Design review of a nanobody against an SRPBCC family protein

The starting design was a 114-residue nanobody modelled against an SRPBCC family protein from an Actinomycetes bacterium.

Target sequence: MPPRPSYRTFVVERHIGAPRVVVWETLLDFLFEVAHGYTVPGDPPPHGPGAEIHFRLGQWDLVERTLTLEPPWRRVYEIVAGAPVKLYQATTALRDDGDECLFVWSYLADIHNDGSSDDFLERARAAITAAADMVVARVQ

Starting binder sequence: QVQLVETGGGLVQPGGSLRLSCTASGFDISKNYMTWYRQAPGKQRELVAVITKSGRSSNYTDSVRGRFTISRDNTKNMVYLQMNSLKPEDTAVYYCNVGKKSSWGQGTQVTVSS

Folding the sequences together gives this model.
């Protein structure tokens, strides 16, 4: 029988001392700047579903595509090319915490059963953690 | 010196309108998100409205949504709060604030009374 999918997950949570709408705009601006803009603008432009960014993470040249955009609280995206995984889907989400917000960045990955995904996911965990901290810093 | 000065408050009947202004000096508001807070007697200061750095997005506390509008004019270094359909529970001292700054100006009094 073929092996069942082998999923990996990761979550970073940060409390941010600013209203959700501010953190949302900061997050989208951060992603746009890090990627040096969209290679494919989304619909509605620029950030909506279908938006693509290209960027390099270590040895991997990645293409990310936005799947869902629900301002000002949730963005779902996937890596559609360049990563050594069968699937990589991620979410950035915001929730009100009084006048401030909780920021959550997570992924789900379906990996290759030969171990080839492990180095990539280690790097991805570090990158998401650093990016979340950069968003926190930009708000403050 | 960084200063925020609130003006435009006053006495108004229920259902009336007021426009508050916030004049910033000593810094450039275009680099920061801006807020309006209010404090009623015996209550904690509460966030009323926020407008993002770009001015394209804003949000409001539920009790004022649909009645109040925050706006900004970065060229004049000013922020506004248009208050329509005022209710007695809107009576408070109103303050503007910038990004992560914690110092407050004197505010402007809004009193809604028949």
């Amino acid at each position: 029988m073929p092996p069942r999918p082998s999923y990996r997950t990761f979550v970073v949570e940060r409390h941010i001392g600013a209203p959700r709408v501010v953190v949302w705009e900061t997050l989208l601006d951060f992603l746009f700047e890090v990627a040096h803009g969209y290679t494919v603008p989304g619909d509605p432009p620029p950030h909506g579903p279908g938006a693509e960014i290209h960027f390099r993470l270590g040895q991997w040249d990645l293409v990310e595509r936005t799947l869902t955009l629900e301002p000002p609280w949730r963005r779902v995206y996937e890596i559609v090319a360049g990563a050594p995984v069968k699937l990589y889907q991620a979410t950035t989400a915001l929730r009100d915490d009084g006048d401030e917000c909780l920021f959550v960045w997570s992924y789900l990955a379906d990996i290759h059963n030969d171990g080839s995904s492990d180095d990539f996911l280690e790097r991805a965990r570090a990158a998401i953690t650093a990016a979340a901290d950069m968003v926190v810093a930009r708000v403050q | 010196q960084v200063q925020l000065v609130e003006t435009g408050g006053g006495l108004v009947q229920p259902g009336g309108s007021l426009r508050l202004s916030c004049t910033a000096s000593g810094f450039d508001i275009s680099k920061n998100y801006m807020t309006w807070y209010r404090q009623a007697p015996g209550k904690q200061r509460e966030l009323v409205a926020v407008i993002t750095k770009s001015g394209r997005s804003s949000n409001y506390t539920d009790s004022v949504r649909g009645r109040f509008t925050i706006s900004r004019d970065n060229t004049k270094n000013m922020v506004y709060l248009q208050m329509n359909s005022l209710k007695p529970e809107d009576t408070a001292v109103y303050y503007c604030n910038v990004g992560k700054k914690s110092s407050w100006g004197q505010g402007t009094q809004v009193t809604v009374s028949s």

Numbering runs sequentially along each chain, without an antibody scheme. The binder sat where a target loop enters a helix. Its CDR1 residue Tyr33 lay against the target's nonpolar Ala18, Pro19 and Val22, and framework Leu47 met target Asp99. In CDR2, Val50 touched target Pro19 and Thr52 rested on target Val21, while Thr52, Ser54 and the Lys53 backbone hydrogen-bonded to target Glu25. However plausible, all structures and binding effects here were computed rather than measured. Each design was compared with its parent sequence, the best one up to that point.

1. With Thr52Ala, the binder was predicted to bind much less tightly. Thr52 had rested against target Val21 and Glu25 and hydrogen-bonded to the latter, whereas the variant could not be placed reliably. Alanine lacks both the hydroxyl and the branching methyl group of threonine, so lost bonding and lost packing may both have mattered.

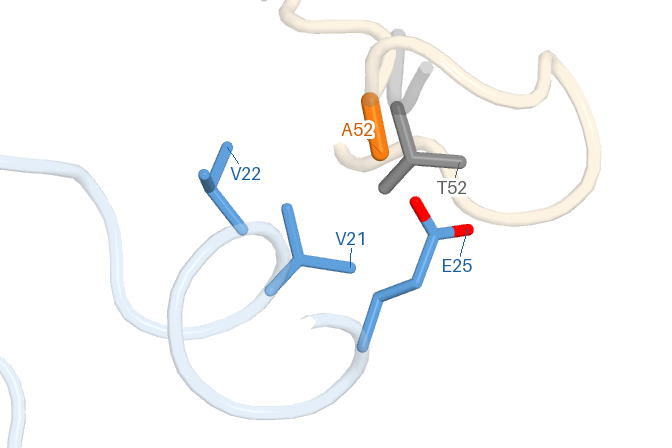
Thr52Ala is shown with the old side chain in gray, the new one in orange, and target Val21, Val22 and Glu25 in blue. Each close-up shows one of several predicted models, with close polar atoms joined by dashes; the discussion ignores those that don't recur across predictions.

2. Thr52Leu with Ser58Arg appeared to impair predicted binding. No dependable binding arrangement emerged. Leucine could not supply threonine's side-chain hydrogen bond to target Glu25, which was a plausible cause. However, Ser58, which had only grazed target Val21, became large and charged in the same design.

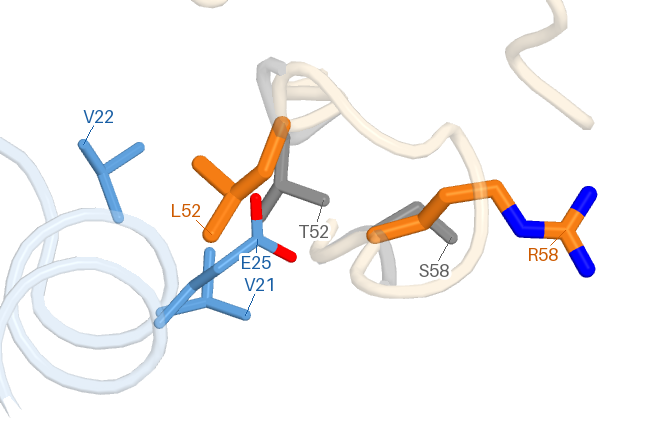
Thr52Leu and Ser58Arg are overlaid on the parent's pose beside target Val21, Val22 and Glu25.

3. The Tyr33Asp and Ser57Asp variant's computed affinity sank far below that of the parent sequence. Tyr33 had covered target Ala18, Pro19 and Val22, and Ser57 had lain at the edge of target Val21 and Glu25. The variant's position was uncertain, but one carboxylate facing a nonpolar patch and another near a glutamate could each have been unfavorable.

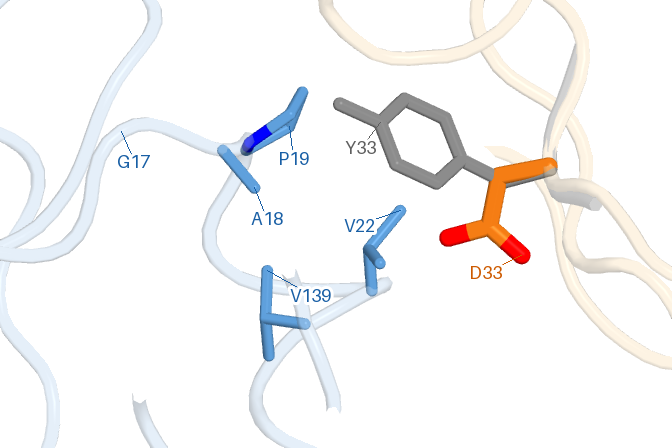
Tyr33Asp is overlaid on the parent's pose near target Ala18, Pro19 and Val22.

4. After Tyr33Trp and Ser54Ile, predicted affinity stayed about level, and the parent sequence was kept. Tryptophan covered the same target residues as tyrosine. Ile54 lost the side-chain hydrogen bond to target Glu25, but kept the backbone bond and leaned against that residue. Elsewhere, binder Tyr60 gained contact with target Pro19 and a hydrogen bond to the target's Arg20 backbone, while binder Lys100 reached target Gly17. Gains and losses may have cancelled.

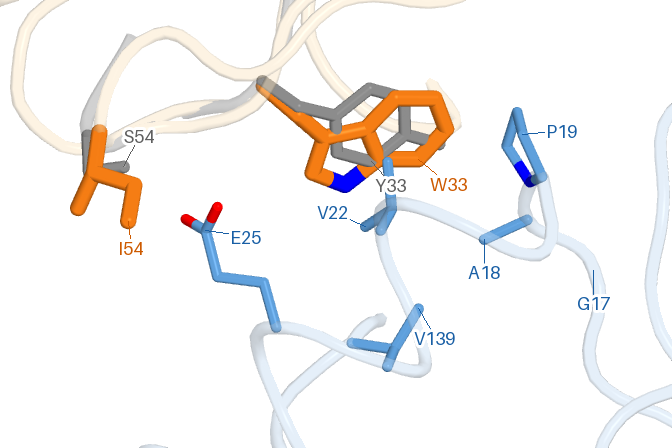
Tyr33Trp and Ser54Ile are shown with target Ala18, Pro19, Val22 and Glu25.

5. Ser54Asn and Asn59Arg left the nanobody a much weaker predicted binder. Ser54 had held target Glu25 through both backbone and side chain, and Asn59 had brushed target Val21. The variant had no convincing placement. Because the design with isoleucine at 54 had held level, losing the serine hydroxyl seemed an incomplete explanation, and the bulky arginine may have contributed.

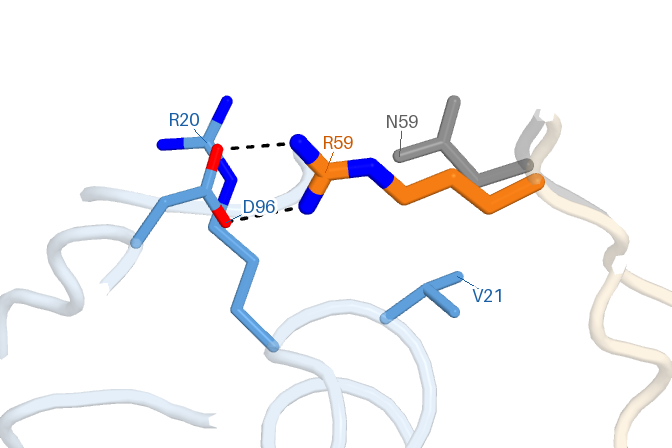
Asn59Arg is shown with target Arg20, Val21 and Asp96.

6. Asn32Lys and Ser58Thr, applied together, yielded a tighter predicted binder, and both entered the parent sequence. Asn32 had made no lasting contact, whereas Lys32 just reached target Gln140. Thr58 skimmed target Val21 as serine had. These small differences did not explain the gain or show which substitution produced it.

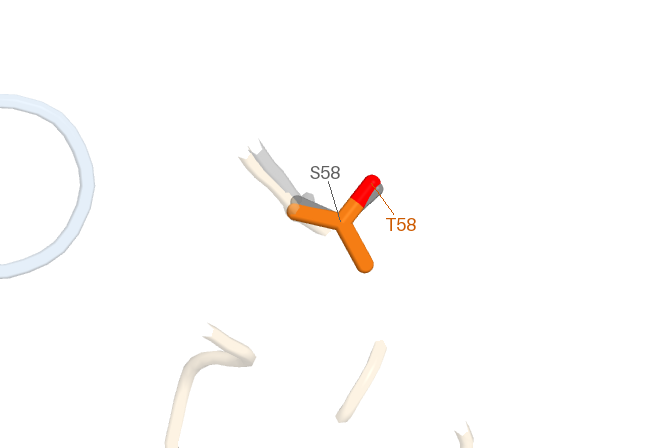
Ser58Thr is shown with no target residue close enough to be drawn.

7. With Thr52Glu and Ser54Thr, the binder was expected to bind far less tightly. Both original residues had hydrogen-bonded to target Glu25, and the variant's contacts could not be assigned with confidence. Threonine preserved a hydroxyl at 54, but glutamate at 52 replaced a donor with a negative charge beside the target's carboxylate. Repulsion was a likely contributor, though it was not isolated.

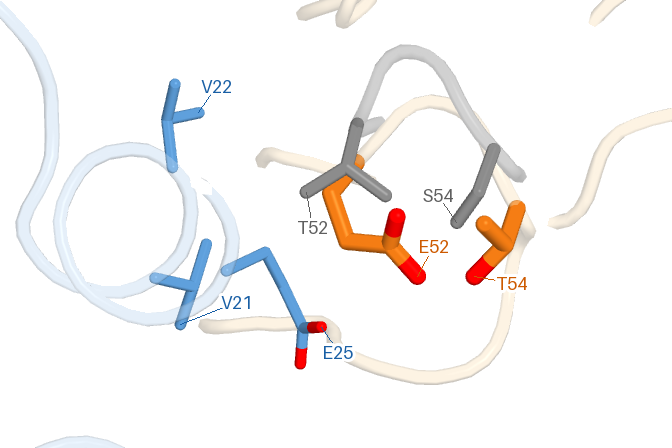
Thr52Glu and Ser54Thr are shown with target Val21, Val22 and Glu25.

8. Tyr33His appeared to impair modelled binding. In this parent sequence, Tyr33 touched target Ala18, Pro19, Val22 and Gln140, of which histidine retained only Val22. Its smaller, more polar ring probably covered too little of the patch, suggesting that aromatic character alone was insufficient.

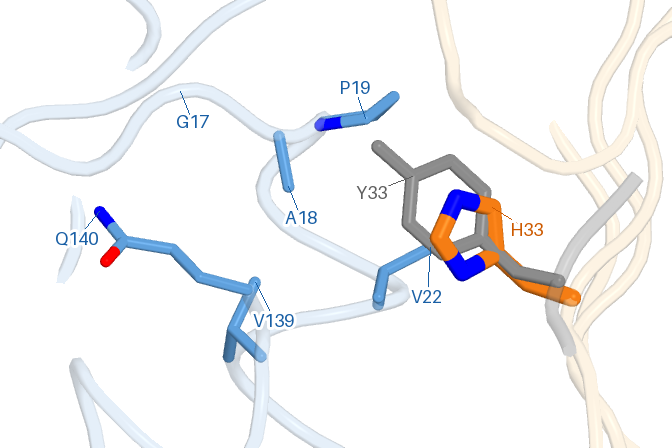
Tyr33His is shown with target Ala18, Pro19, Val22 and Gln140.

9. The Thr52Phe and Lys101His variant's predicted affinity fell far below that of the parent sequence. No reliable complex emerged. Lys101, in CDR3, had made no persistent contact, whereas Thr52 had fitted against target Val21, Val22 and Glu25. Phenylalanine was therefore the likelier cause, since it added considerable bulk and removed the hydroxyl that bonded to Glu25.

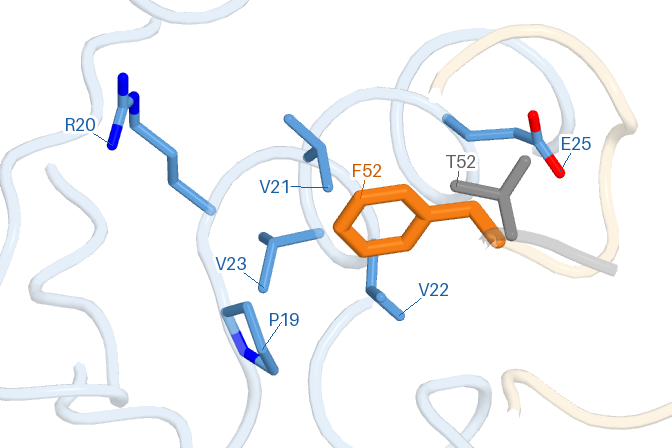
Thr52Phe is overlaid on the parent's pose near target Pro19, Val21, Val22 and Glu25.

10. After Lys31Ser and Tyr33Arg, computed affinity was greatly diminished. Lys31, in CDR1, had made only glancing contact with target Gln140, while Tyr33 had covered the nonpolar patch around target Pro19. The variant's placement was unresolved. Together with the aspartate design, this suggested that neither charge suited position 33, although each had come with a second substitution.

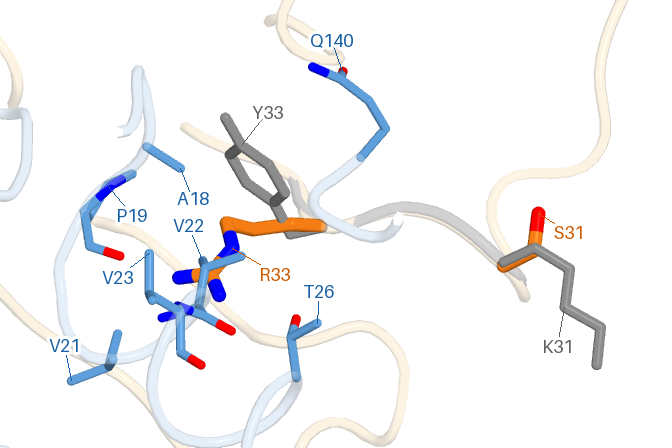
Tyr33Arg and Lys31Ser are overlaid on the parent's pose near target Ala18, Pro19, Val22 and Gln140.

11. Gly99Pro left the nanobody a weaker binder in the prediction. This CDR3 glycine had scarcely reached target Gln140, and proline made fuller contact with it, so the contacts did not explain the loss. Proline may have restricted a backbone that needed glycine's freedom.

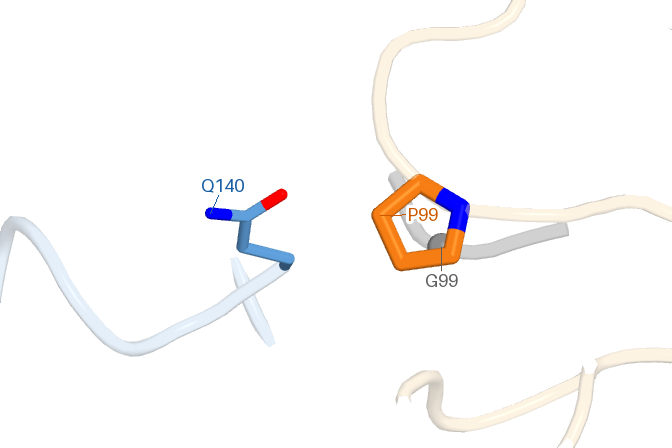
Gly99Pro is shown with target Gln140.

12. Ser57Tyr yielded a much tighter predicted binder and was carried forward. Ser57, in CDR2, had only brushed target Glu25. Tyrosine spread across target Val21, Trp24, Glu25 and Pro71 and hydrogen-bonded to Trp24. Its ring probably buried surface that serine could not reach, while still offering a hydroxyl for polar contact.

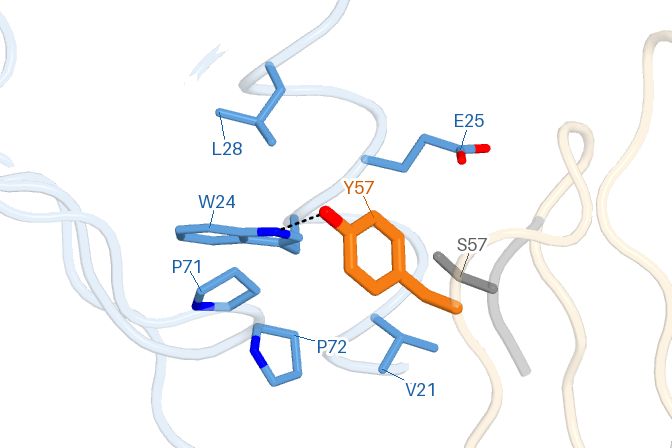
Ser57Tyr is shown with target Val21, Trp24, Glu25 and Pro71.

13. With Met34Ala and Gly55Ser, the binder was predicted to bind more tightly, and this became the parent sequence. Neither position 34 in CDR1 nor 55 in CDR2 made sustained target contact before or after. Nearby, however, binder Lys32 and Tyr33 settled against target Gln140, and Tyr33 gained a backbone-to-backbone hydrogen bond with it. One or both substitutions may have acted indirectly by adjusting the loops.

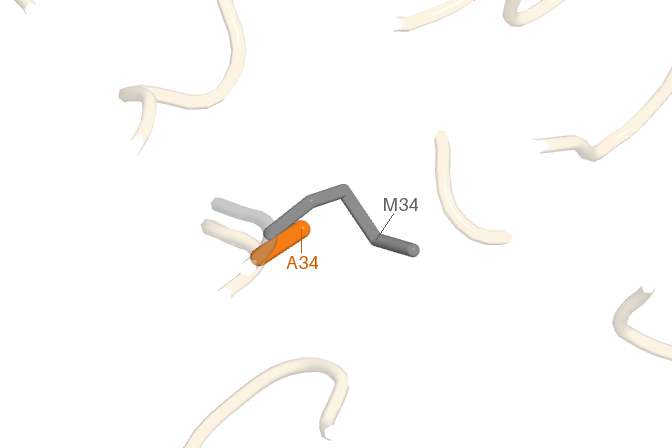
Met34Ala is shown with no target residue near enough to be drawn.

14. Tyr33His with Ser54Leu appeared to impair predicted binding severely. His33 again kept only target Val22, losing Ala18, Pro19 and Gln140, including the backbone bond. Leu54 touched target Glu25 but retained neither the backbone nor the side-chain hydrogen bond. Binder Lys32 and Lys100 also came away from target Gln140 and Val139, respectively. Weakening the CDR1 and CDR2 contacts together probably loosened the wider interface.

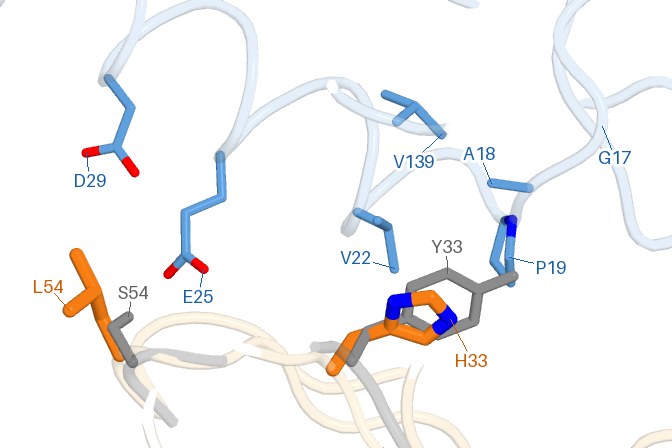
Tyr33His and Ser54Leu are shown with target Ala18, Pro19, Val22, Glu25 and Val139.

15. The Lys32Arg and Val50Arg variant's expected affinity dropped far below that of the parent sequence. Lys32 had rested on target Gln140, and Val50 on target Pro19 and Val21. No trustworthy arrangement was found for the variant. The substitution at 32 conserved charge, so a long, charged side chain in valine's compact nonpolar site was the more probable cause.

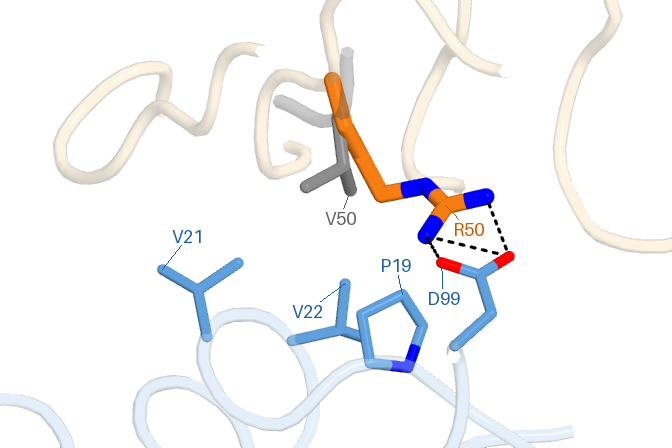
Val50Arg is shown with target Pro19, Val21, Val22 and Asp99.

The best sequence overall was design 13, which carried Asn32Lys, Met34Ala, Gly55Ser, Ser57Tyr and Ser58Thr. It was predicted to bind far better than the starting design, and its interface was modelled with confidence.

Final binder sequence: QVQLVETGGGLVQPGGSLRLSCTASGFDISKKYATWYRQAPGKQRELVAVITKSSRYTNYTDSVRGRFTISRDNTKNMVYLQMNSLKPEDTAVYYCNVGKKSSWGQGTQVTVSS

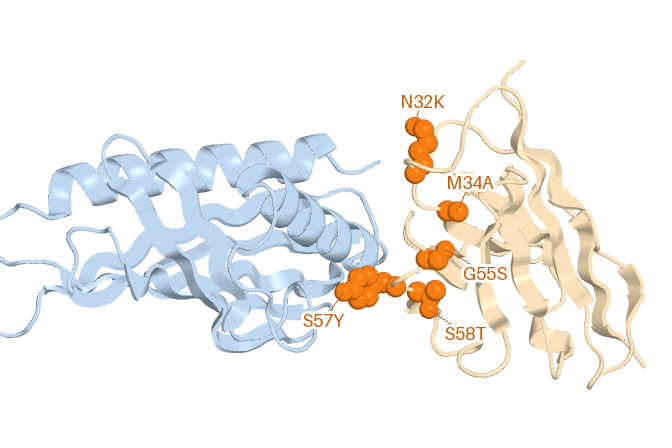
The final complex is shown with the target in pale blue, the binder in pale orange, and side chains that differ from the start as orange spheres.

The predictions favored a binder that covered the target's nonpolar stretch at Ala18, Pro19, Val21 and Val22. A large aromatic residue at binder position 33 suited it, either tyrosine or possibly tryptophan, alongside a compact valine at 50. Tyrosine at 57 extended that coverage to target Trp24 and gave the only gain traceable to a single substitution.

Around target Glu25, the predictions favored hydrogen-bond donors: a small hydroxyl-bearing threonine at binder position 52 and the backbones of 53 and 54. The Ser54 hydroxyl also bonded there, although one design held level without it, and binder Arg56 formed a salt bridge to Glu25 in the final model. At the margins, binder Lys32, Leu47, Asn59 and Lys100 met target Gln140, Asp99, Val21 and Val139, respectively.

The predictions disfavored alanine at binder position 52, histidine at 33 and proline at 99. On the weaker evidence of paired substitutions, they also argued against bulk or negative charge at 52, either charge at 33, aspartate at 57, and arginine at 50 or 59.